Side-chain swaps in a minibinder against a Halomonas kenyensis phasin

Target, a phasin family protein: MQNYRFDTKPFEAMLLGPARAYATLSLEYTEKLVAAQLDAAKSYTDTSLAQARSLLDVRDADSLRTYVEKQQQFATNISERLKNDAEKVVSLNQDFFQQSQKLAESNLKQAQQATSQAAKA

Starting design, an 88-residue minibinder: SASLAELVDAIFDVVRSDASLLAAMEDVKKAFRDSDEDDGPPGEDDIKDLPSAIEQLTDNDKKLSELIKEADDDDISEAIRIVRALLA

Computed backbone of the complex, before any changes:
């Protein structure tokens, strides 16, 4: 009746090591992605509120001229921010993909070495 | 009369373009918040309206800027009053 439970430490090392490495990589990616997404959402909210306040200030010819001048810069700033936010997400995805490939290659190399050593024994 | 009408139309176009831009920015904000659950980052379809809204606002701002260079302050103020009345 001694087969009810066995030592899982060798099993954990052989099966869970690669899984823990992928989980760590995924968590690091998720943390960076969520931070970037929240920063982008805050930026668009702040920008929208600033735009709404500028529109409310239009009361006469002088304030309309000021509004129109600010609008051209505002449009440029939004275009640049959209581009930068998109590039940040693309960069995070590329880094995650590259690190995932390196981890998969390392795991494959270790499995090949283990298979070769077993064949020699 | 034609100049006043042109000012009214140009101001109204800017106001509508600004409202459209604010709506597009709200959609982008929602896409960023919603996408972090299962879908990953926002795709091209989630944000496609924002570049179009920016272009439209930029074009309308340029037209208004040109018109207000030629207009008297009294005409500009009257155009603002008319637009406010139309939006009420």
């Amino acid at each position: 009746m001694q087969n009810y439970r066995f030592d899982t430490k060798p099993f954990e090392a052989m099966l869970l090591g690669p899984a823990r490495a992928y989980a760590t990589l995924s968590l690091e990616y998720t943390e960076k992605l969520v931070a970037a997404q929240l920063d982008a959402a805050k930026s668009y909210t702040d920008t929208s509120l600033a735009q709404a306040r500028s529109l409310l200030d239009v009361r006469d010819a002088d304030s309309l001229r000021t509004y129109v001048e600010k609008q051209q810069q505002f449009a440029t700033n939004i275009s640049e921010r959209l581009k930068n936010d998109a590039e940040k997400v693309v960069s995070l995805n590329q880094d995650f993909f590259q690190q995932s490939q390196k981890l998969a290659e390392s795991n494959l190399k270790q499995a090949q070495q283990a298979t070769s050593q077993a064949a020699k024994a | 009369s034609a100049s006043l009408a042109e000012l009214v139309d140009a101001i109204f176009d800017v106001v509508r373009s600004d409202a459209s831009l604010l709506a597009a920015m709200e959609d982008v904000k929602k896409a960023f918040r919603d996408s972090d659950e299962d879908d990953g980052p926002p795709g091209e379809d989630d944000i496609k309206d924002l570049p179009s809204a920016i272009e439209q606002l930029t074009d309308n701002d340029k037209k208004l800027s040109e018109l207000i260079k030629e207009a008297d302050d009294d005409d500009i103020s009257e155009a603002i009053r008319i637009v406010r009345a139309l939006l009420a």

The site is a largely helical surface of the target. Binder helix 1 lies along target residues Q37 to Q51 and reaches L64 and Y67, helix 2 covers V68, Q71, I78 and L82, and helix 3 meets the stretch from V58 to R65. All structures and binding effects described here come from computation, not from experiment. Each design is compared with the working design, the best so far, which at first is the starting sequence. Swaps always refer to binder residues.

M25L, in helix 1, leaves predicted affinity about the same. Methionine touches target Y44, T47 and S48, whereas the shorter, branched leucine keeps only Y44. The wider reach of methionine seems to matter little here, and the swap is not kept.

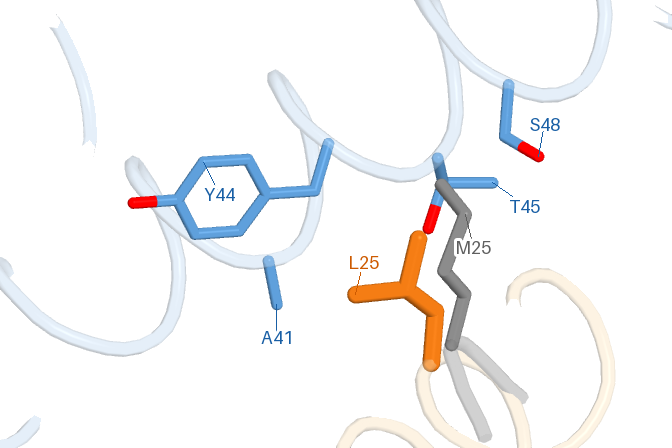
M25L near target A41, Y44, T45 and S48, with the old binder laid onto the new pose, the old side chain gray, the new one orange and target residues blue. Dashes in these pictures mark polar contacts in a single prediction; the text follows the consensus of the predictions, so the two can differ.

F32L, further along helix 1, also has little predicted effect. The phenyl ring rests against target Q37 and A40, and leucine retains Q37 alone. A smaller hydrophobic group appears adequate in this setting, but F32 stays.

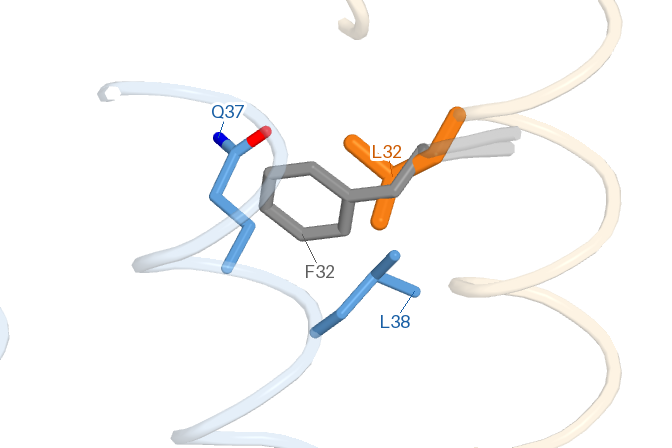
F32L beside target Q37 and L38, with the old binder laid onto the new pose.

With S77H in helix 3, predicted binding is essentially unchanged. Serine only grazes target D60 and A61, while histidine lies against both and hydrogen-bonds to the A61 backbone. Elsewhere, binder F32 shifts its contacts and binder I54 loses target I78, which may offset the new bond. Serine remains.

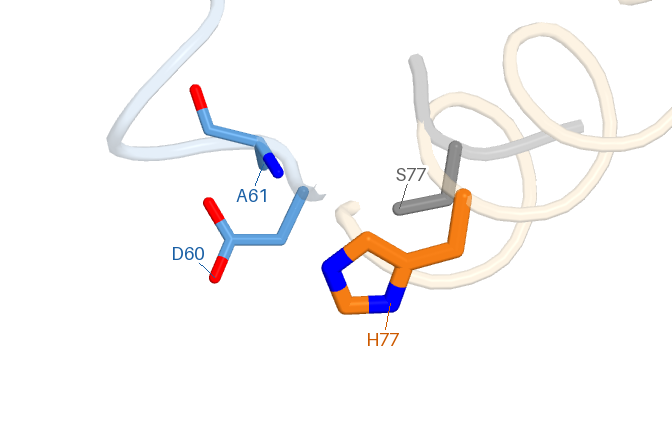
S77H with target D60 and A61.

F32T makes no clear difference to predicted affinity and is set aside. The small, polar threonine gives up the ring's contacts with target Q37 and A40 and touches L38 instead. As with leucine, the starting interface seems able to spare the ring.

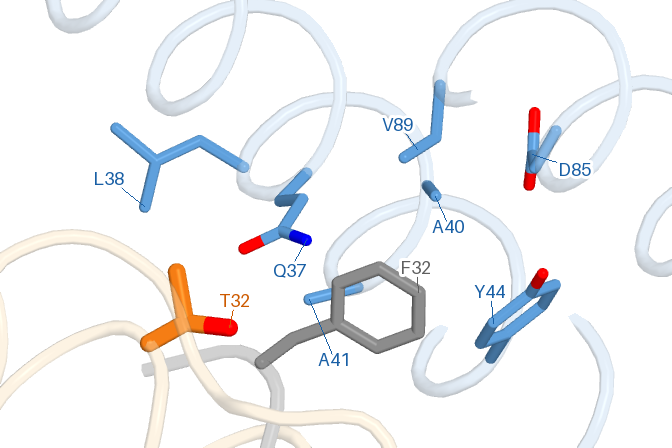
F32T among target Q37, L38, A40, A41, Y44, D85 and V89.

D36E, in the loop after helix 1, is predicted to be neutral and is not adopted. Neither acid makes a lasting contact with the target, so the extra methylene has nothing to engage.

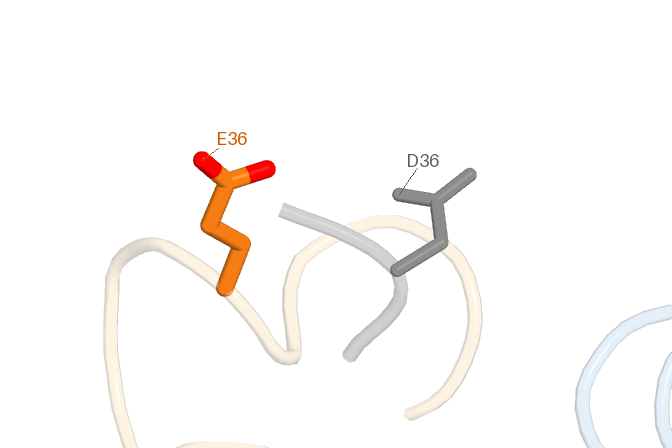
D36E, with the old binder laid onto the new pose and no target residue close enough to draw.

D36Y likewise brings neither a predicted gain nor a loss. Tyrosine reaches target V34, where aspartate had no steady partner, and binder F32 and L50 pick up target Y44 and I78. These added contacts yield no evident benefit, and the starting sequence remains the working design.

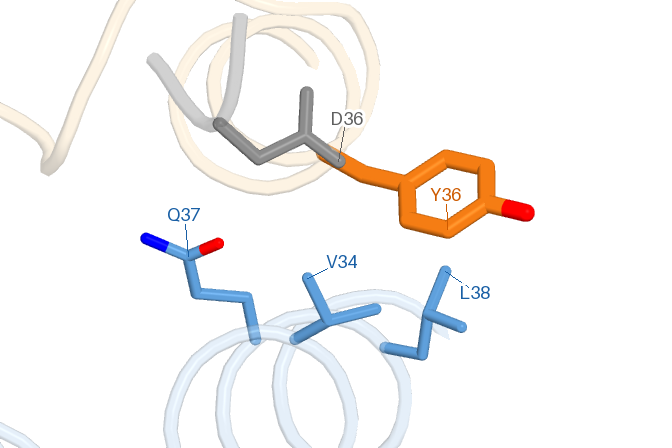
D36Y near target V34, Q37 and L38.

K29A, in helix 1, is predicted to improve binding. Lysine touches target A41 and hydrogen-bonds to T45, and alanine keeps only the A41 contact. A methyl group may fit this close approach of helices better than a long, charged chain, and alanine also favors helix formation. The swap enters the working design.

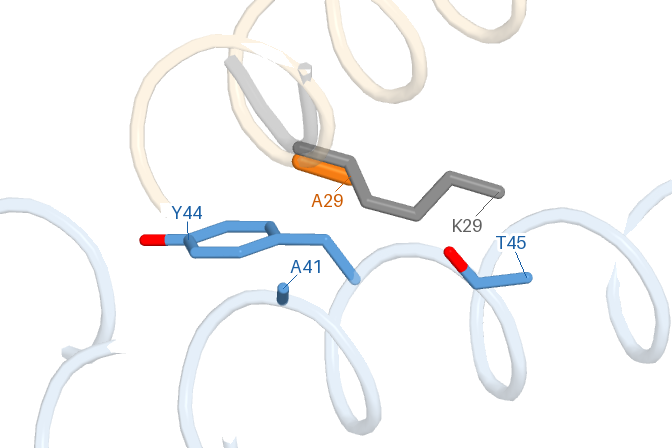
K29A facing target A41, Y44 and T45.

L22I, also in helix 1, gives a predicted gain and is carried forward. Leucine contacts target S48 and A52, whereas isoleucine contacts Q51 and A52. Binder D18 gains a hydrogen bond to target Q51 and binder L21 meets target I78, although binder L50 loses L82. Since the two side chains are isomers, the benefit probably comes from shape, with branching nearer the backbone seating the helix differently.

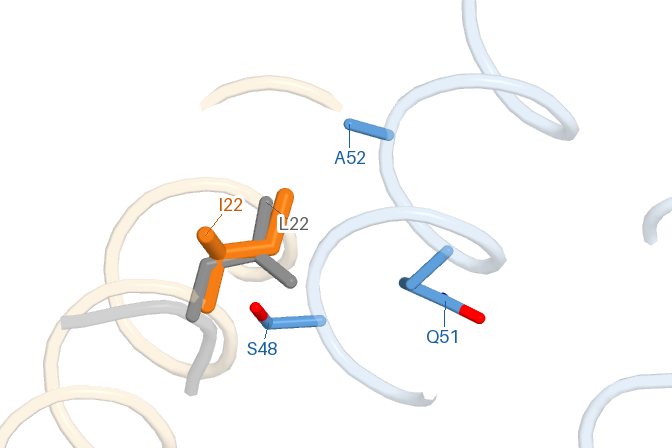
L22I against target S48, Q51 and A52.

L64R, in helix 2, causes a large predicted loss. The binder's leucine sits against the target's own L64 and V68, and with arginine the complex can no longer be modelled reliably. No new contacts can be read, but forcing a charge into this hydrophobic patch is a likely cause. Leucine is retained.

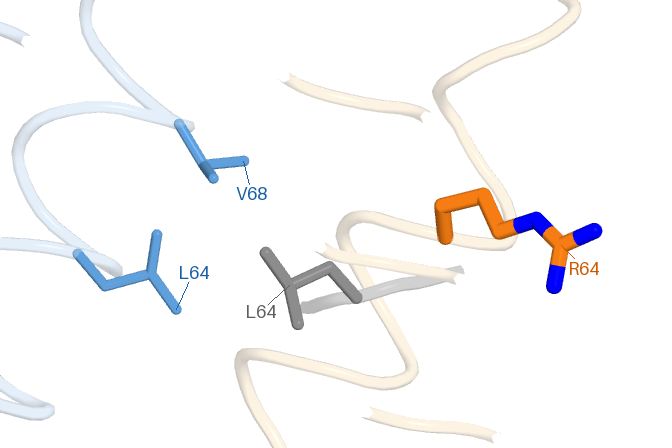
Binder L64R with target L64 and V68.

For E37T, in the loop after helix 1, predicted affinity holds level. Glutamate's backbone hydrogen bond to target Y29 gives way to a threonine contact with L33. Binder L50 regains target L82, while binder L21 and P41 lose I78 and A86. The exchanges seem to balance, and the working design keeps E37.

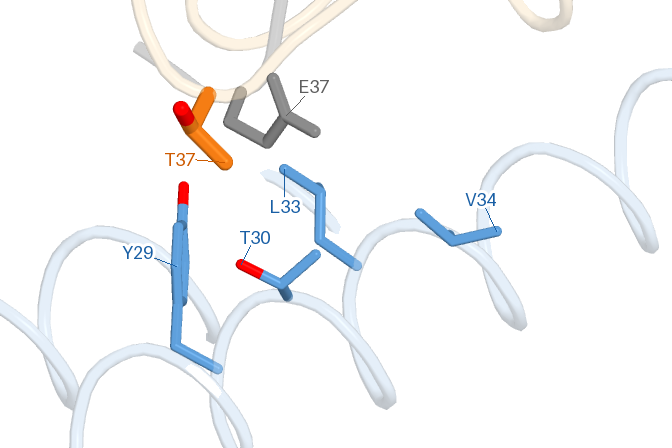
E37T near target Y29, T30, L33 and V34.

The design carrying T58V in helix 2 is predicted to bind more tightly. Threonine just brushes target A75, and valine is similarly peripheral to Q72 and A75, so direct contacts explain little. Replacing a hydroxyl with a methyl may instead help the helix settle: binder L50 recovers target L82, and binder D61 gains a contact with V68 and a hydrogen bond to Q72. The loop's contacts with target Y29 and A86 disappear. V58 joins the working design.

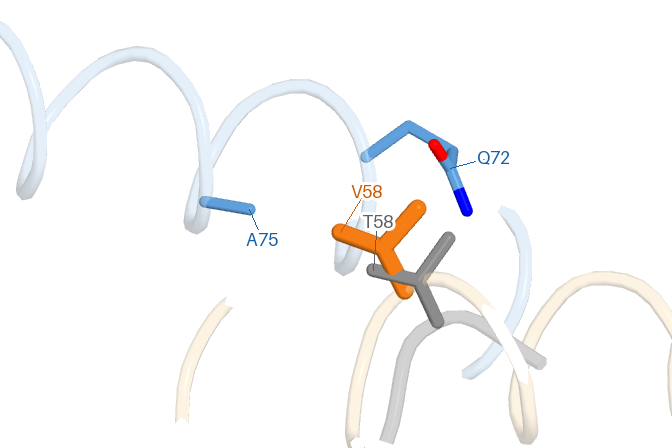
T58V beside target Q72 and A75.

S65Q, later in helix 2, leaves predicted binding much as it was. Glutamine makes fuller contact with target V68 than serine does, and the backbone of binder I68 gains a hydrogen bond to target R65. Such polar additions may merely replace interactions with water. The swap is dropped.

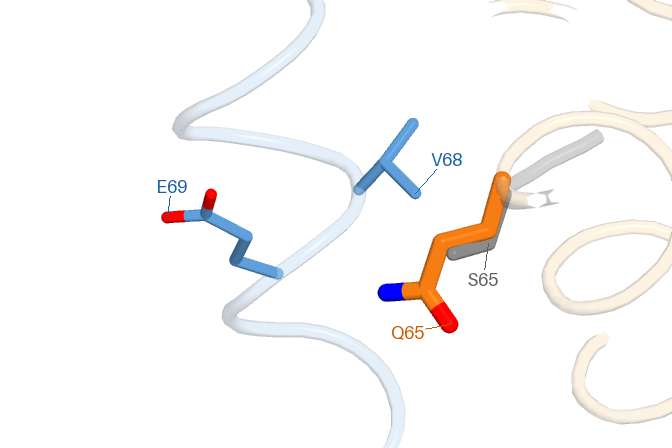
S65Q with target V68 and E69.

When F32T is made in the current working design, predicted affinity is lower. The ring now spans target Q37, A40, A41 and Y44, whereas threonine reaches only Q37 and L38. Helix 1 contacts also rearrange, with binder I22, M25 and R33 losing target Q51, I78 and A41, respectively, despite some gains nearby. The swap was neutral earlier, so the ring seems to have become more important as the interface changed, perhaps because A29 leaves it more room. F32 stays.

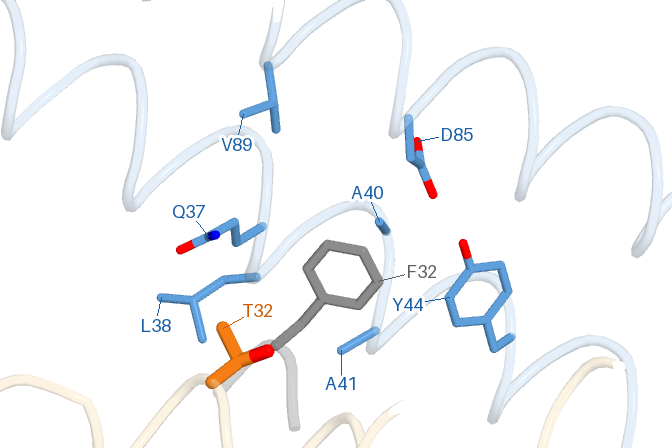
F32T in the later background, among target Q37, L38, A40, A41, Y44, D85 and V89.

V14F, in helix 1, produces no appreciable change in predicted affinity. Valine touches target Y67, and phenylalanine extends to V68 and Q71 as well. However, binder D18 trades its hydrogen bond to target Q51 for one to Q71, and binder D61 loses its Q71 contact. The ring may displace as much as it adds, and valine is kept.

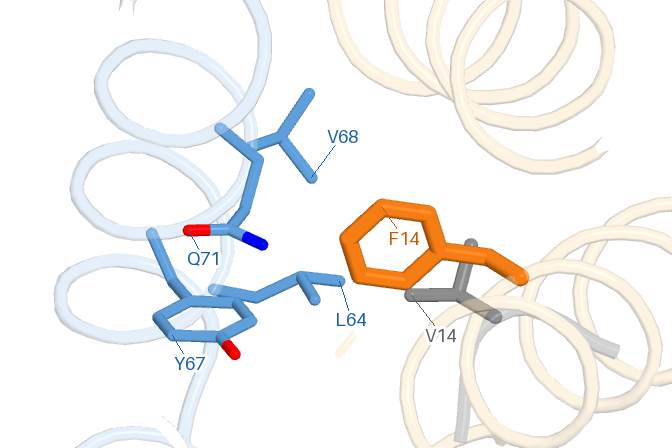
V14F against target L64, Y67, V68 and Q71.

A29R is predicted to impair binding severely and is discarded. Alanine sits against target A41, which arginine scarcely reaches. Binder I22 also loses target Q51 and A52, and binder F32 loses A41, as though helix 1 were being pushed away. Together with the lysine result, this suggests that long, positively charged side chains fit poorly here.

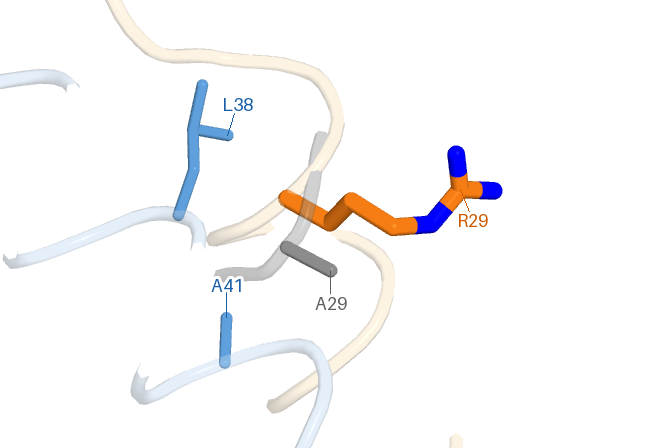
A29R near target L38 and A41, with the old binder laid onto the new pose.

D18S, in helix 1, yields a predicted gain and is taken into the working design. Aspartate hydrogen-bonds to target Q51 and Y67 and touches L55. Serine lets go of Q51 but keeps the Y67 bond and the L55 contact, while the backbone of binder V58 gains a hydrogen bond to target Q72. A neutral hydroxyl probably costs less to bury beside leucine than a carboxylate does.

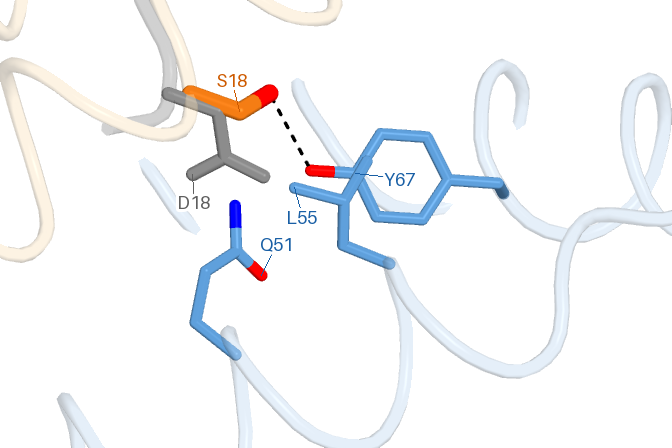
D18S with target Q51, L55 and Y67.

P51E, in helix 2, is predicted to bind about as well as the working design. Proline and glutamate both lie at the margin of target L82, consistent with a tolerant edge position. Binder L21 gains a contact with target I78 without evident benefit, and proline stays.

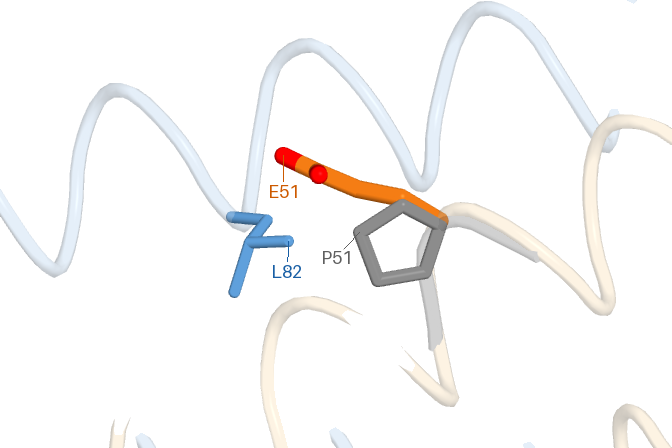
P51E near target L82.

The best design overall combines K29A, L22I, T58V and D18S. It has a confidently modelled interface and is predicted to bind much more tightly than the starting design.

Final design: SASLAELVDAIFDVVRSSASLIAAMEDVAKAFRDSDEDDGPPGEDDIKDLPSAIEQLVDNDKKLSELIKEADDDDISEAIRIVRALLA

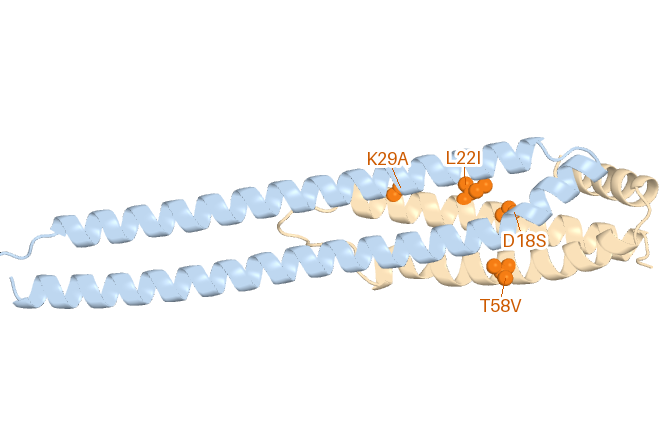
The final complex, with the target pale blue, the binder pale orange and side chains that differ from the start as orange spheres.

For this target, the predictions favor a mostly hydrophobic binder face with compact side chains where the helices come close. On helix 1, they favor a small neutral hydrogen-bonding residue at 18 for target Y67, isoleucine at 22 against Q51 and A52, alanine at 29 against A41, and, in that setting, an aromatic ring at 32 across Q37 to Y44. On helix 2, they favor valine at 58 and leucine at 64, the latter covering target L64 and V68. The modelled interface also includes binder M25, L50 and I54 around target I78, and on helix 3 a salt bridge from binder D73 to target R65 and binder I80 against target L64, though of these only M25 was varied. The predictions disfavor arginine at binder position 64, long basic residues at 29, and threonine at 32 once the ring is broadly engaged. Extra contacts from positions 14, 36, 65 or 77 bring no predicted gain on their own.